Mutating a nanobody against an I78 family peptidase inhibitor

The target is a small I78 family peptidase inhibitor from Pseudomonadota. The site spans a short helix, several strands, neighboring loops and the C-terminus.

Target sequence: MDNSTKTNVCRPDAAEALVDMNRLTDEQAMQRTGATIVRQIAPGQGVTMDYRQERVTIETDPRTGKITRAACG

Starting nanobody: QVQLVESGGGLVQAGGSLRLSCAASGYTSSNYWIGWFRQAPGKEREGVAAMLGRRGLILYADSVKGRFTISRDKGKNTVYLQMDSLKPEDTATYYCAAVELIEGGKGSLQWGQGTQVTVSS

Computed backbone of the complex, before any changes:
């Protein structure tokens, strides 16, 4: 129970690996990255400028439905 | 330990331009969250622009879209903020803040000391 308690933290390499996948559900993004907050955005969308280690931010091209960028934070 | 050094602030007339630099050192990879923030006297600190991850996911505050451009020198861990069409309301201390995106890394931003930008009317 007390081992490896960092499951609520977005894993940076897992976030980067989302690029070129089709748009994910929030649940799929959380499972793949360990994030507990998912922020899915379109290019140019206004969002808060804060860092959260538990969040993944995912940019998807609305024309193709493909993830173009993703990062923890 | 990550170190951040801002430069490029100064006094400029409205409509002018400045370019801020943030040199980041002590990183072990090119995977980081880095952003520009500003704080005017009597106001809360606000985020201005950020660049996230290896691919450079870029975010802007609505108040600066179309006027400010964040960019990165891929080889040197230096991030720039090009500020064009400056207005007196852009007057503030500008801070660079960053955290390396690695497993087991820090959970919070590390901050530079700030650089003053003053835009006169």
């Amino acid at each position: 129970m007390d081992n490896s308690t960092k499951t609520n933290v977005c894993r940076p390499d897992a976030a980067e690996a989302l690029v070129d996948m089709n748009r994910l559900t929030d649940e799929q993004a959380m499972q793949r990255t360990g994030a507990t907050i998912v922020r899915q955005i379109a290019p140019g969308q206004g969002v808060t400028m804060d860092y959260r280690q538990e969040r993944v931010t995912i940019e998807t091209d609305p024309r193709t439905g493909k993830i173009t960028r993703a990062a923890c934070g | 330990q990550v170190q951040l050094v801002e430069s490029g602030g100064g006094l400029v007339q409205a409509g002018g331009s400045l370019r801020l630099s943030c040199a980041a050192s002590g990183y072990t990879s090119s995977n980081y969250w880095i952003g520009w923030f500003r704080q005017a006297p009597g106001k809360e600190r606000e985020g201005v622009a950020a660049m996230l991850g290896r691919r450079g996911l870029i975010l802007y505050a609505d108040s600066v879209k179309g006027r400010f451009t964040i960019s990165r020198d891929k080889g040197k861990n230096t991030v720039y903020l090009q500020m064009d069409s400056l207005k007196p309301e852009d007057t503030a201390t500008y801070y660079c803040a960053a955290v390396e995106l690695i497993e087991g890394g820090k959970g919070s931003l590390q901050w530079g000391q700030g650089t003053q930008v003053t835009v006169s009317s």

All structures and binding outcomes here are computed, with no affinity measurements behind them. Numbering is sequential along each chain, not by an antibody scheme. Each candidate makes one mutation in the nanobody and is compared with the working design, the best so far.

The first candidate changes Gly107 to Trp in CDR3, where glycine grazes the target's Tyr51 and Gln53. It is a much poorer predicted binder. Tryptophan packs against both, reaches target Pro12 and hydrogen-bonds to Gln53, but the binder's Trp33 and Arg54 lose contacts. The loop may depend on glycine's small size or flexibility.

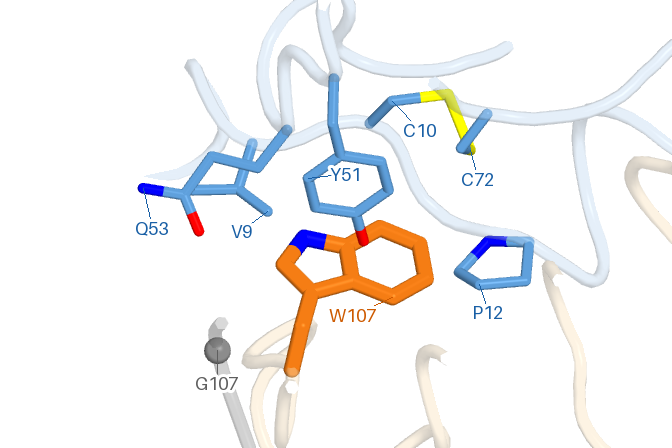
Gly107 to Trp near target Pro12, Tyr51 and Gln53, with the old residue gray, the new one orange and the target blue. The close-ups each come from a single predicted structure, whose polar contacts are dashed; a bond that most other predictions lack is treated as absent in the text.

Next comes Trp33 to His in CDR1. Tryptophan rests on the target's Met49, Asp50, Tyr51 and Gly73. The mutation is computed to be strongly unfavorable, and no reliable pose emerges. A smaller, more polar ring probably cannot cover this broad patch.

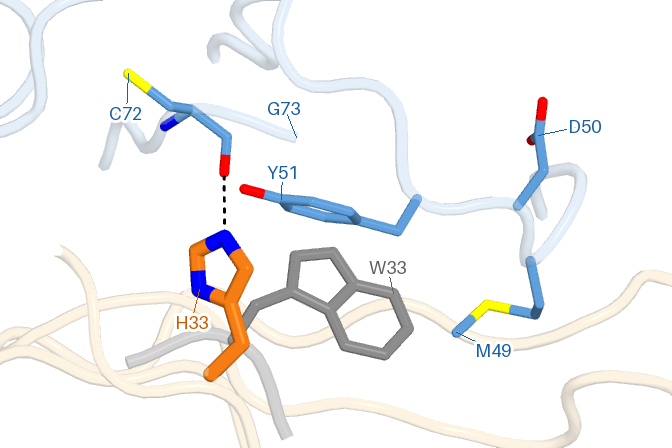
Trp33 to His beside target Met49, Asp50, Tyr51 and Gly73.

Ile102 to Gly removes a CDR3 side chain that only brushes target Pro12. The result is a far poorer predicted binder. Glycine stays near Pro12, while the binder's Glu103 leaves target Arg11 and its Leu57 leaves target Glu59. Isoleucine may support the loop's shape.

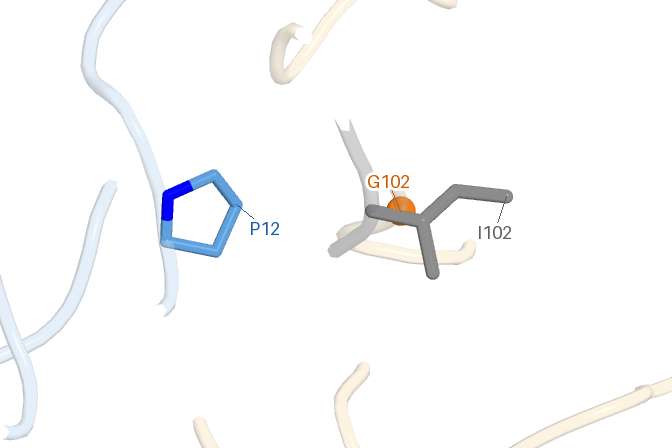
Ile102 to Gly beside target Pro12.

In CDR2, Gly56 to Asp alters a residue lightly touching target Arg69. Predicted binding is essentially unchanged, so the mutation is not kept. The new hydrogen bond to Arg69 uses the binder's backbone, suggesting the acidic side chain adds little.

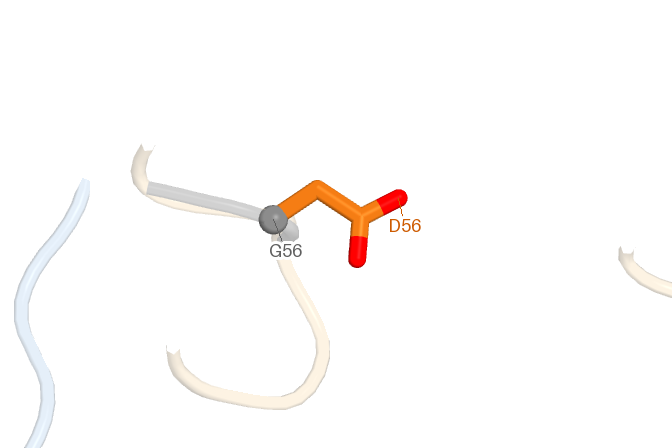
Gly56 to Asp, with no target residue close enough to draw.

Gly107 to Tyr returns to the glycine skimming target Tyr51 and Gln53. This is computed to be highly unfavorable. Tyrosine packs on both and on target Lys6, Thr7 and Asn8, with a backbone hydrogen bond to Lys6. The binder's Trp33, Leu57 and Leu101 each lose a contact, so the ring may be unsettling the wider fit.

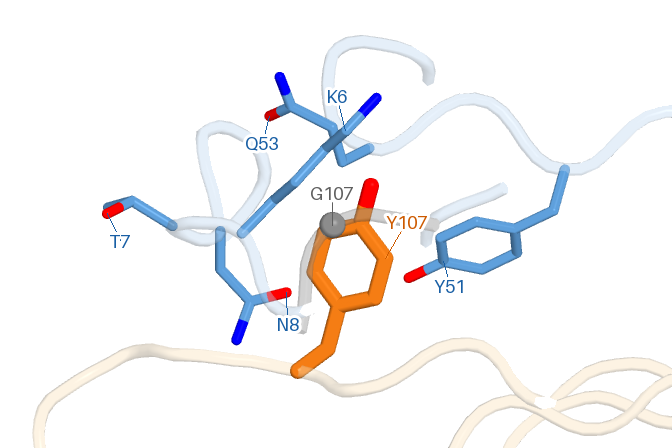
Gly107 to Tyr with target Lys6, Thr7, Asn8, Tyr51 and Gln53.

Gly107 to Leu puts an aliphatic side chain at that same light contact. The candidate is a much poorer predicted binder and has no dependable pose. The difficulty seems to extend beyond aromatic rings.

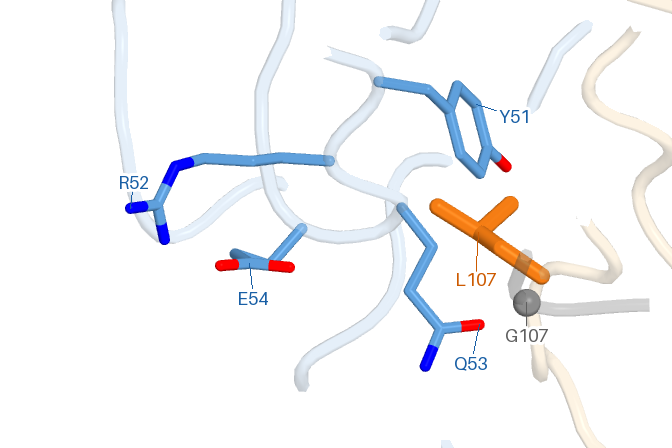
Gly107 to Leu near target Tyr51, Arg52, Gln53 and Glu54.

Leu59 to Gly strips a CDR2 side chain that packs on target Val47 and Met49. This gives a better predicted binder, which becomes the working design. Glycine hardly touches either, but the binder's Ala50 now meets target Met49, its Leu52 reaches target Gly73 and its Asn31 reaches target Glu16. Although some contacts go, including the hydrogen bond from binder Lys65 to target Gly44, less bulk may let the surfaces settle together.

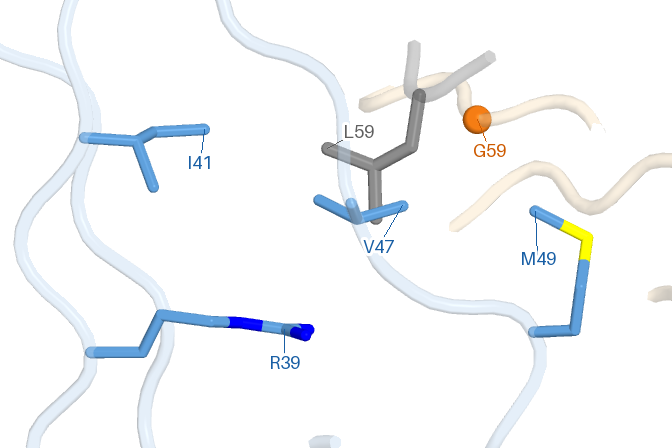
Leu59 to Gly near target Val47 and Met49.

The next candidate changes Arg55 to Tyr in CDR2. Arginine packs on target Val19 and Arg69, and its backbone hydrogen-bonds to the latter. The mutation is computed to be unfavorable. Tyrosine preserves those contacts, but the binder's Arg54 trades its packing and backbone hydrogen bond with target Glu16 for a salt bridge, perhaps a poor exchange.

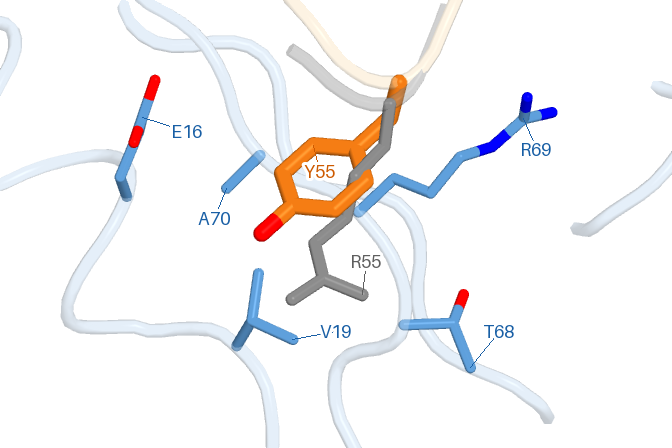
Arg55 to Tyr with target Glu16, Val19 and Arg69.

Leu52 to Asp changes a CDR2 residue lying against the target's Ala71, Cys72 and Gly73. It makes a far poorer predicted binder, without a trustworthy pose. Burying a charge against this largely nonpolar patch, near the target's terminal carboxylate, is probably costly.

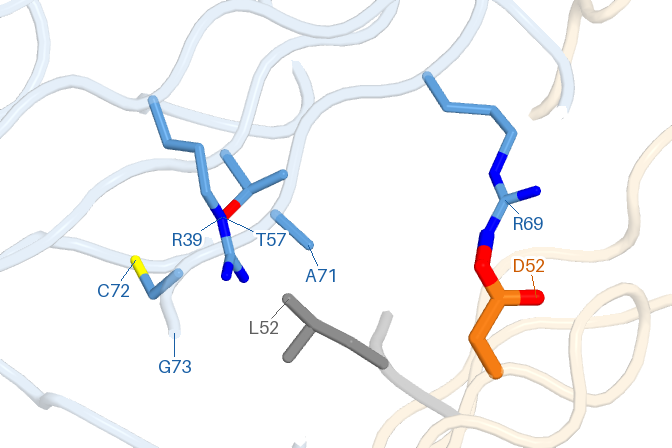
Leu52 to Asp near target Ala71, Cys72 and Gly73.

Leu52 to Val shortens the side chain on that same patch. The mutation is computed to be favorable and joins Gly59 in the working design. Valine only grazes target Val47, Ala71 and Cys72, while the binder's Trp33 gains packing on target Met49 and Gly73, and its Leu109 regains target Tyr51. A compact nonpolar residue may leave its neighbors room to seat.

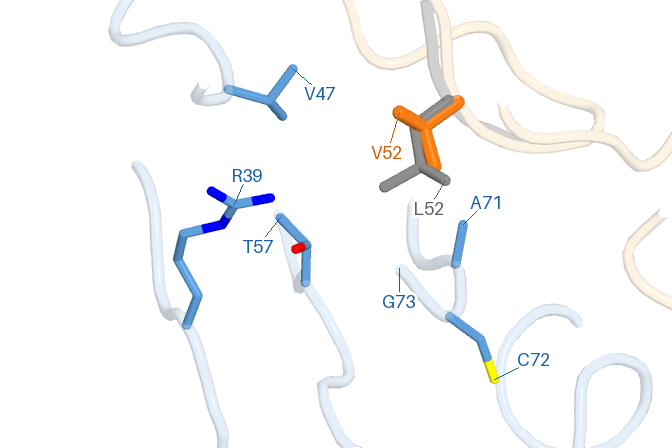
Leu52 to Val near target Val47, Ala71 and Cys72.

Ile58 to Pro alters a CDR2 residue whose backbone hydrogen-bonds to that of target Val47. The candidate is a much poorer predicted binder. That bond survives, but the binder's Leu57 shifts from target Thr57 toward Ile41 and Val47, and contacts with target Glu16 are lost. Proline's rigid ring likely distorts this stretch.

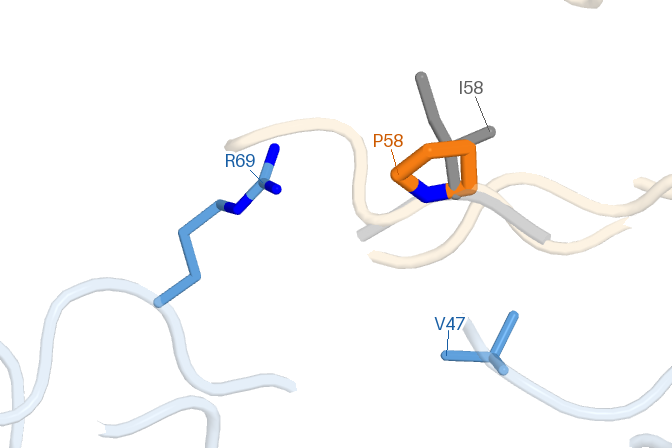
Ile58 to Pro with target Val47 and Arg69.

Gly107 to Ala adds just a methyl group where glycine skirts target Tyr51 and Gln53. It is computed to be strongly unfavorable. Alanine makes no lasting target contact, and the binder's Trp33, Glu103 and Leu109 each lose one. With even alanine costly, the loop plausibly needs a backbone shape or tight fit that only glycine allows.

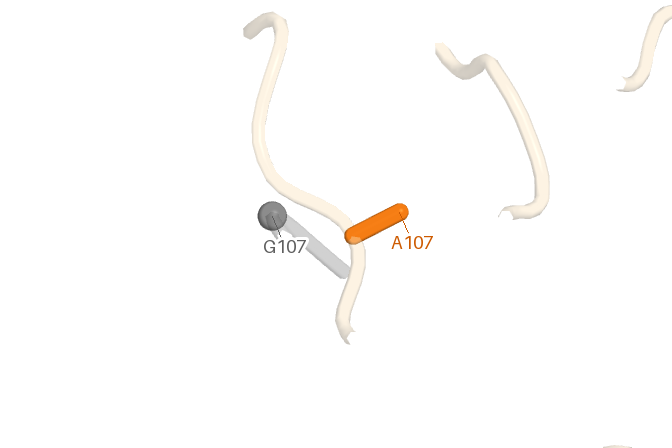
Gly107 to Ala, with no target residue within drawing range.

Leu109 to Tyr enlarges a CDR3 residue packed on target Tyr51. A poorer predicted binder results. Tyrosine keeps that packing and hydrogen-bonds to the backbone of Tyr51, while the binder's Trp33 gains a bond to target Asp50 but loses Gly73. The larger ring may nudge the tryptophan aside.

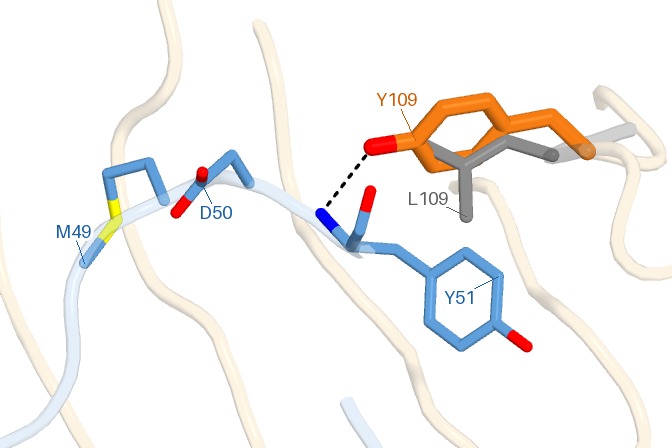
Leu109 to Tyr with target Met49, Asp50 and Tyr51.

Leu57 to Asp replaces the CDR2 side chain nestled among target Thr57, Glu59, Arg69 and Ala70. This is computed to be very unfavorable. The packing disappears, leaving a backbone hydrogen bond to Arg69. Aspartate probably fills the hollow poorly and may be repelled by Glu59.

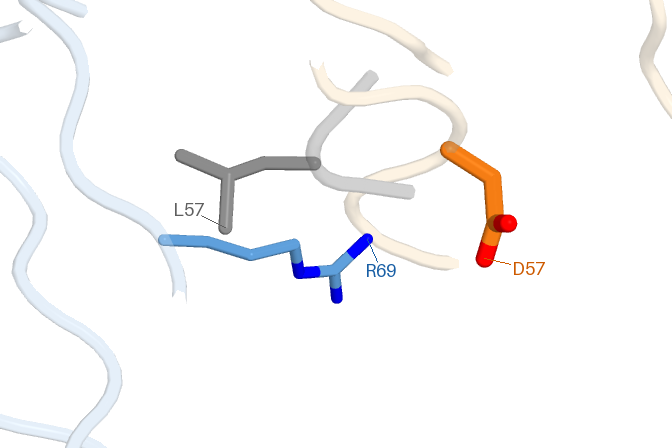
Leu57 to Asp beside target Arg69.

With Ser108 to Tyr, a CDR3 residue at the fringe of target Tyr51 grows much larger. Predicted binding stays about level, and serine is retained. Tyrosine makes equally little contact, so it probably points away from the interface.

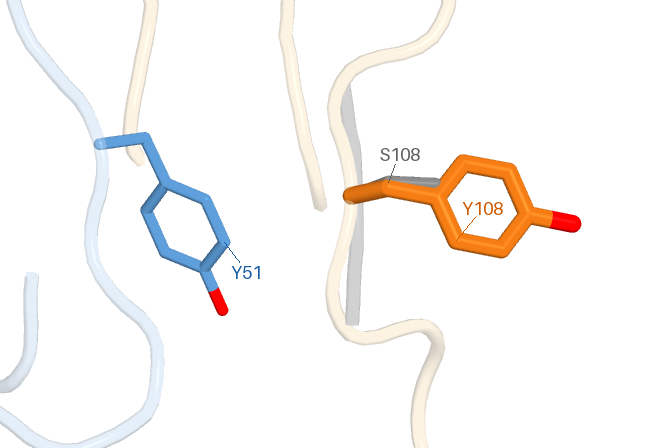
Ser108 to Tyr near target Tyr51.

Ile58 to His revisits the backbone pairing with target Val47. The candidate is a comparable predicted binder and is not adopted. The hydrogen bond persists, suggesting that backbone geometry matters more here than the side chain.

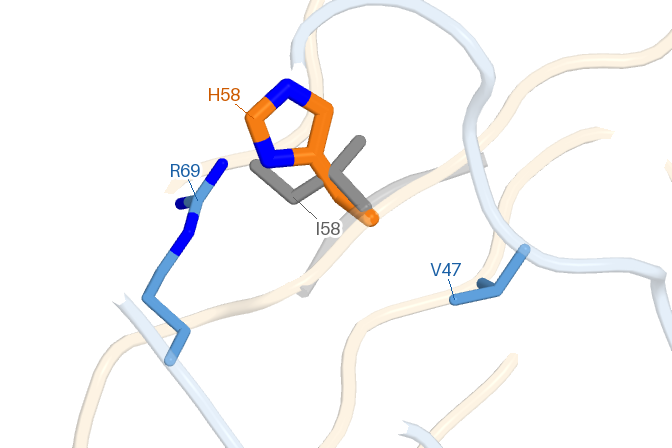
Ile58 to His with target Val47 and Arg69.

Glu103 to Asp shortens a CDR3 residue that packs on target Arg11 and sits near the like-charged target Asp13. The mutation is computed to be neutral, and glutamate stays. Aspartate just brushes target Arg11 and Pro12, so lost packing and eased repulsion may cancel.

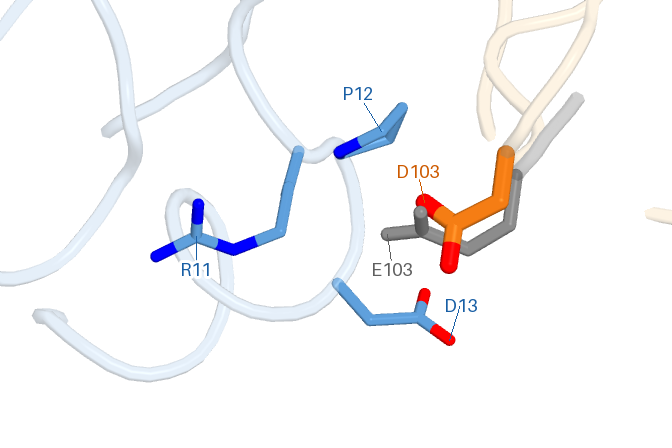
Glu103 to Asp near target Arg11, Pro12 and Asp13.

Leu57 to Tyr offers a ring in place of leucine's contacts with target Thr57, Glu59, Arg69 and Ala70. It is a far poorer predicted binder. Tyrosine lies on target Ile41 and Val47 instead, apparently too large for the hollow. New salt bridges from the binder's Arg54 and Arg55 to target Glu16 and Asp20 do not compensate.

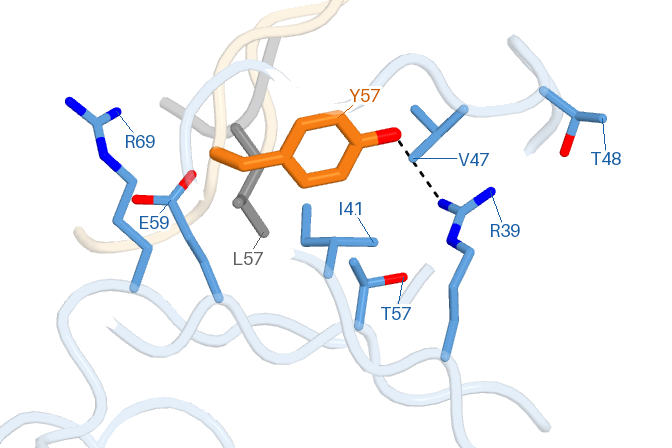
Leu57 to Tyr among target Ile41, Val47, Thr57, Glu59 and Arg69.

Arg55 to Gln removes the charge from the residue resting on target Val19 and Arg69. The change is computed to be unfavorable. Glutamine holds Arg69 but not Val19, and the binder's Arg54 again swaps its backbone bond to target Glu16 for a salt bridge. Arginine at 55 may help keep this loop in place.

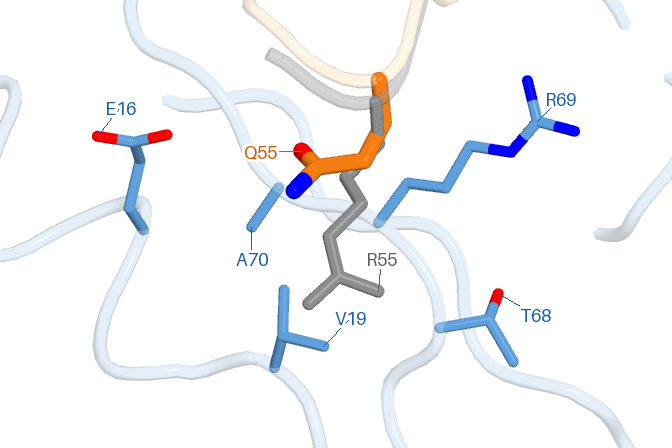
Arg55 to Gln with target Glu16, Val19 and Arg69.

The best design overall carries Leu59 to Gly and Leu52 to Val. It is a better predicted binder than the starting nanobody, with a confidently modelled interface.

Final nanobody: QVQLVESGGGLVQAGGSLRLSCAASGYTSSNYWIGWFRQAPGKEREGVAAMVGRRGLIGYADSVKGRFTISRDKGKNTVYLQMDSLKPEDTATYYCAAVELIEGGKGSLQWGQGTQVTVSS

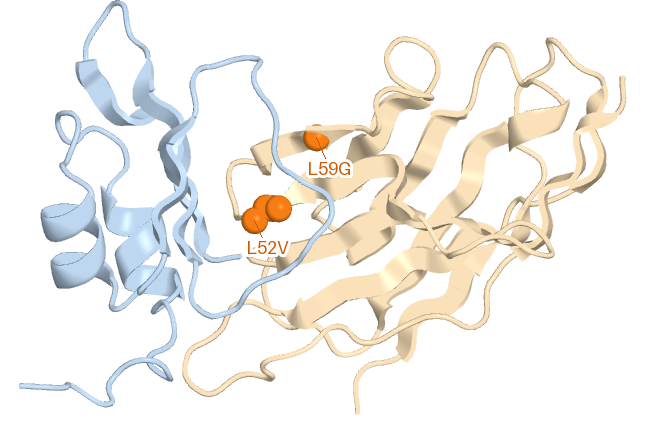
The final complex, with the target pale blue, the binder pale orange and the mutated positions as orange spheres.

Against this target, the predictions favor a broad Trp33 over the target's Met49 to Tyr51 and Gly73, and a medium-sized nonpolar Leu57 among the target's Thr57, Glu59, Arg69 and Ala70. The binder's Val99 and Leu109 add nonpolar packing on target Tyr51, and its Leu101 covers target Pro12. Backbone hydrogen bonds run from binder positions 54 to 58 to target Glu16, Arg69 and Val47, with arginine preferred at 55. Less bulk is favored at two binder positions, valine at 52 and glycine at 59, while 56, 58, 103 and 108 each tolerate a substitution.

The predictions argue against aspartate at binder positions 52 or 57, tyrosine at 57 or 109, proline at 58, and shrinking Trp33. They also favor keeping the binder's Ile102 and Gly107, which matter greatly despite scarcely touching the target.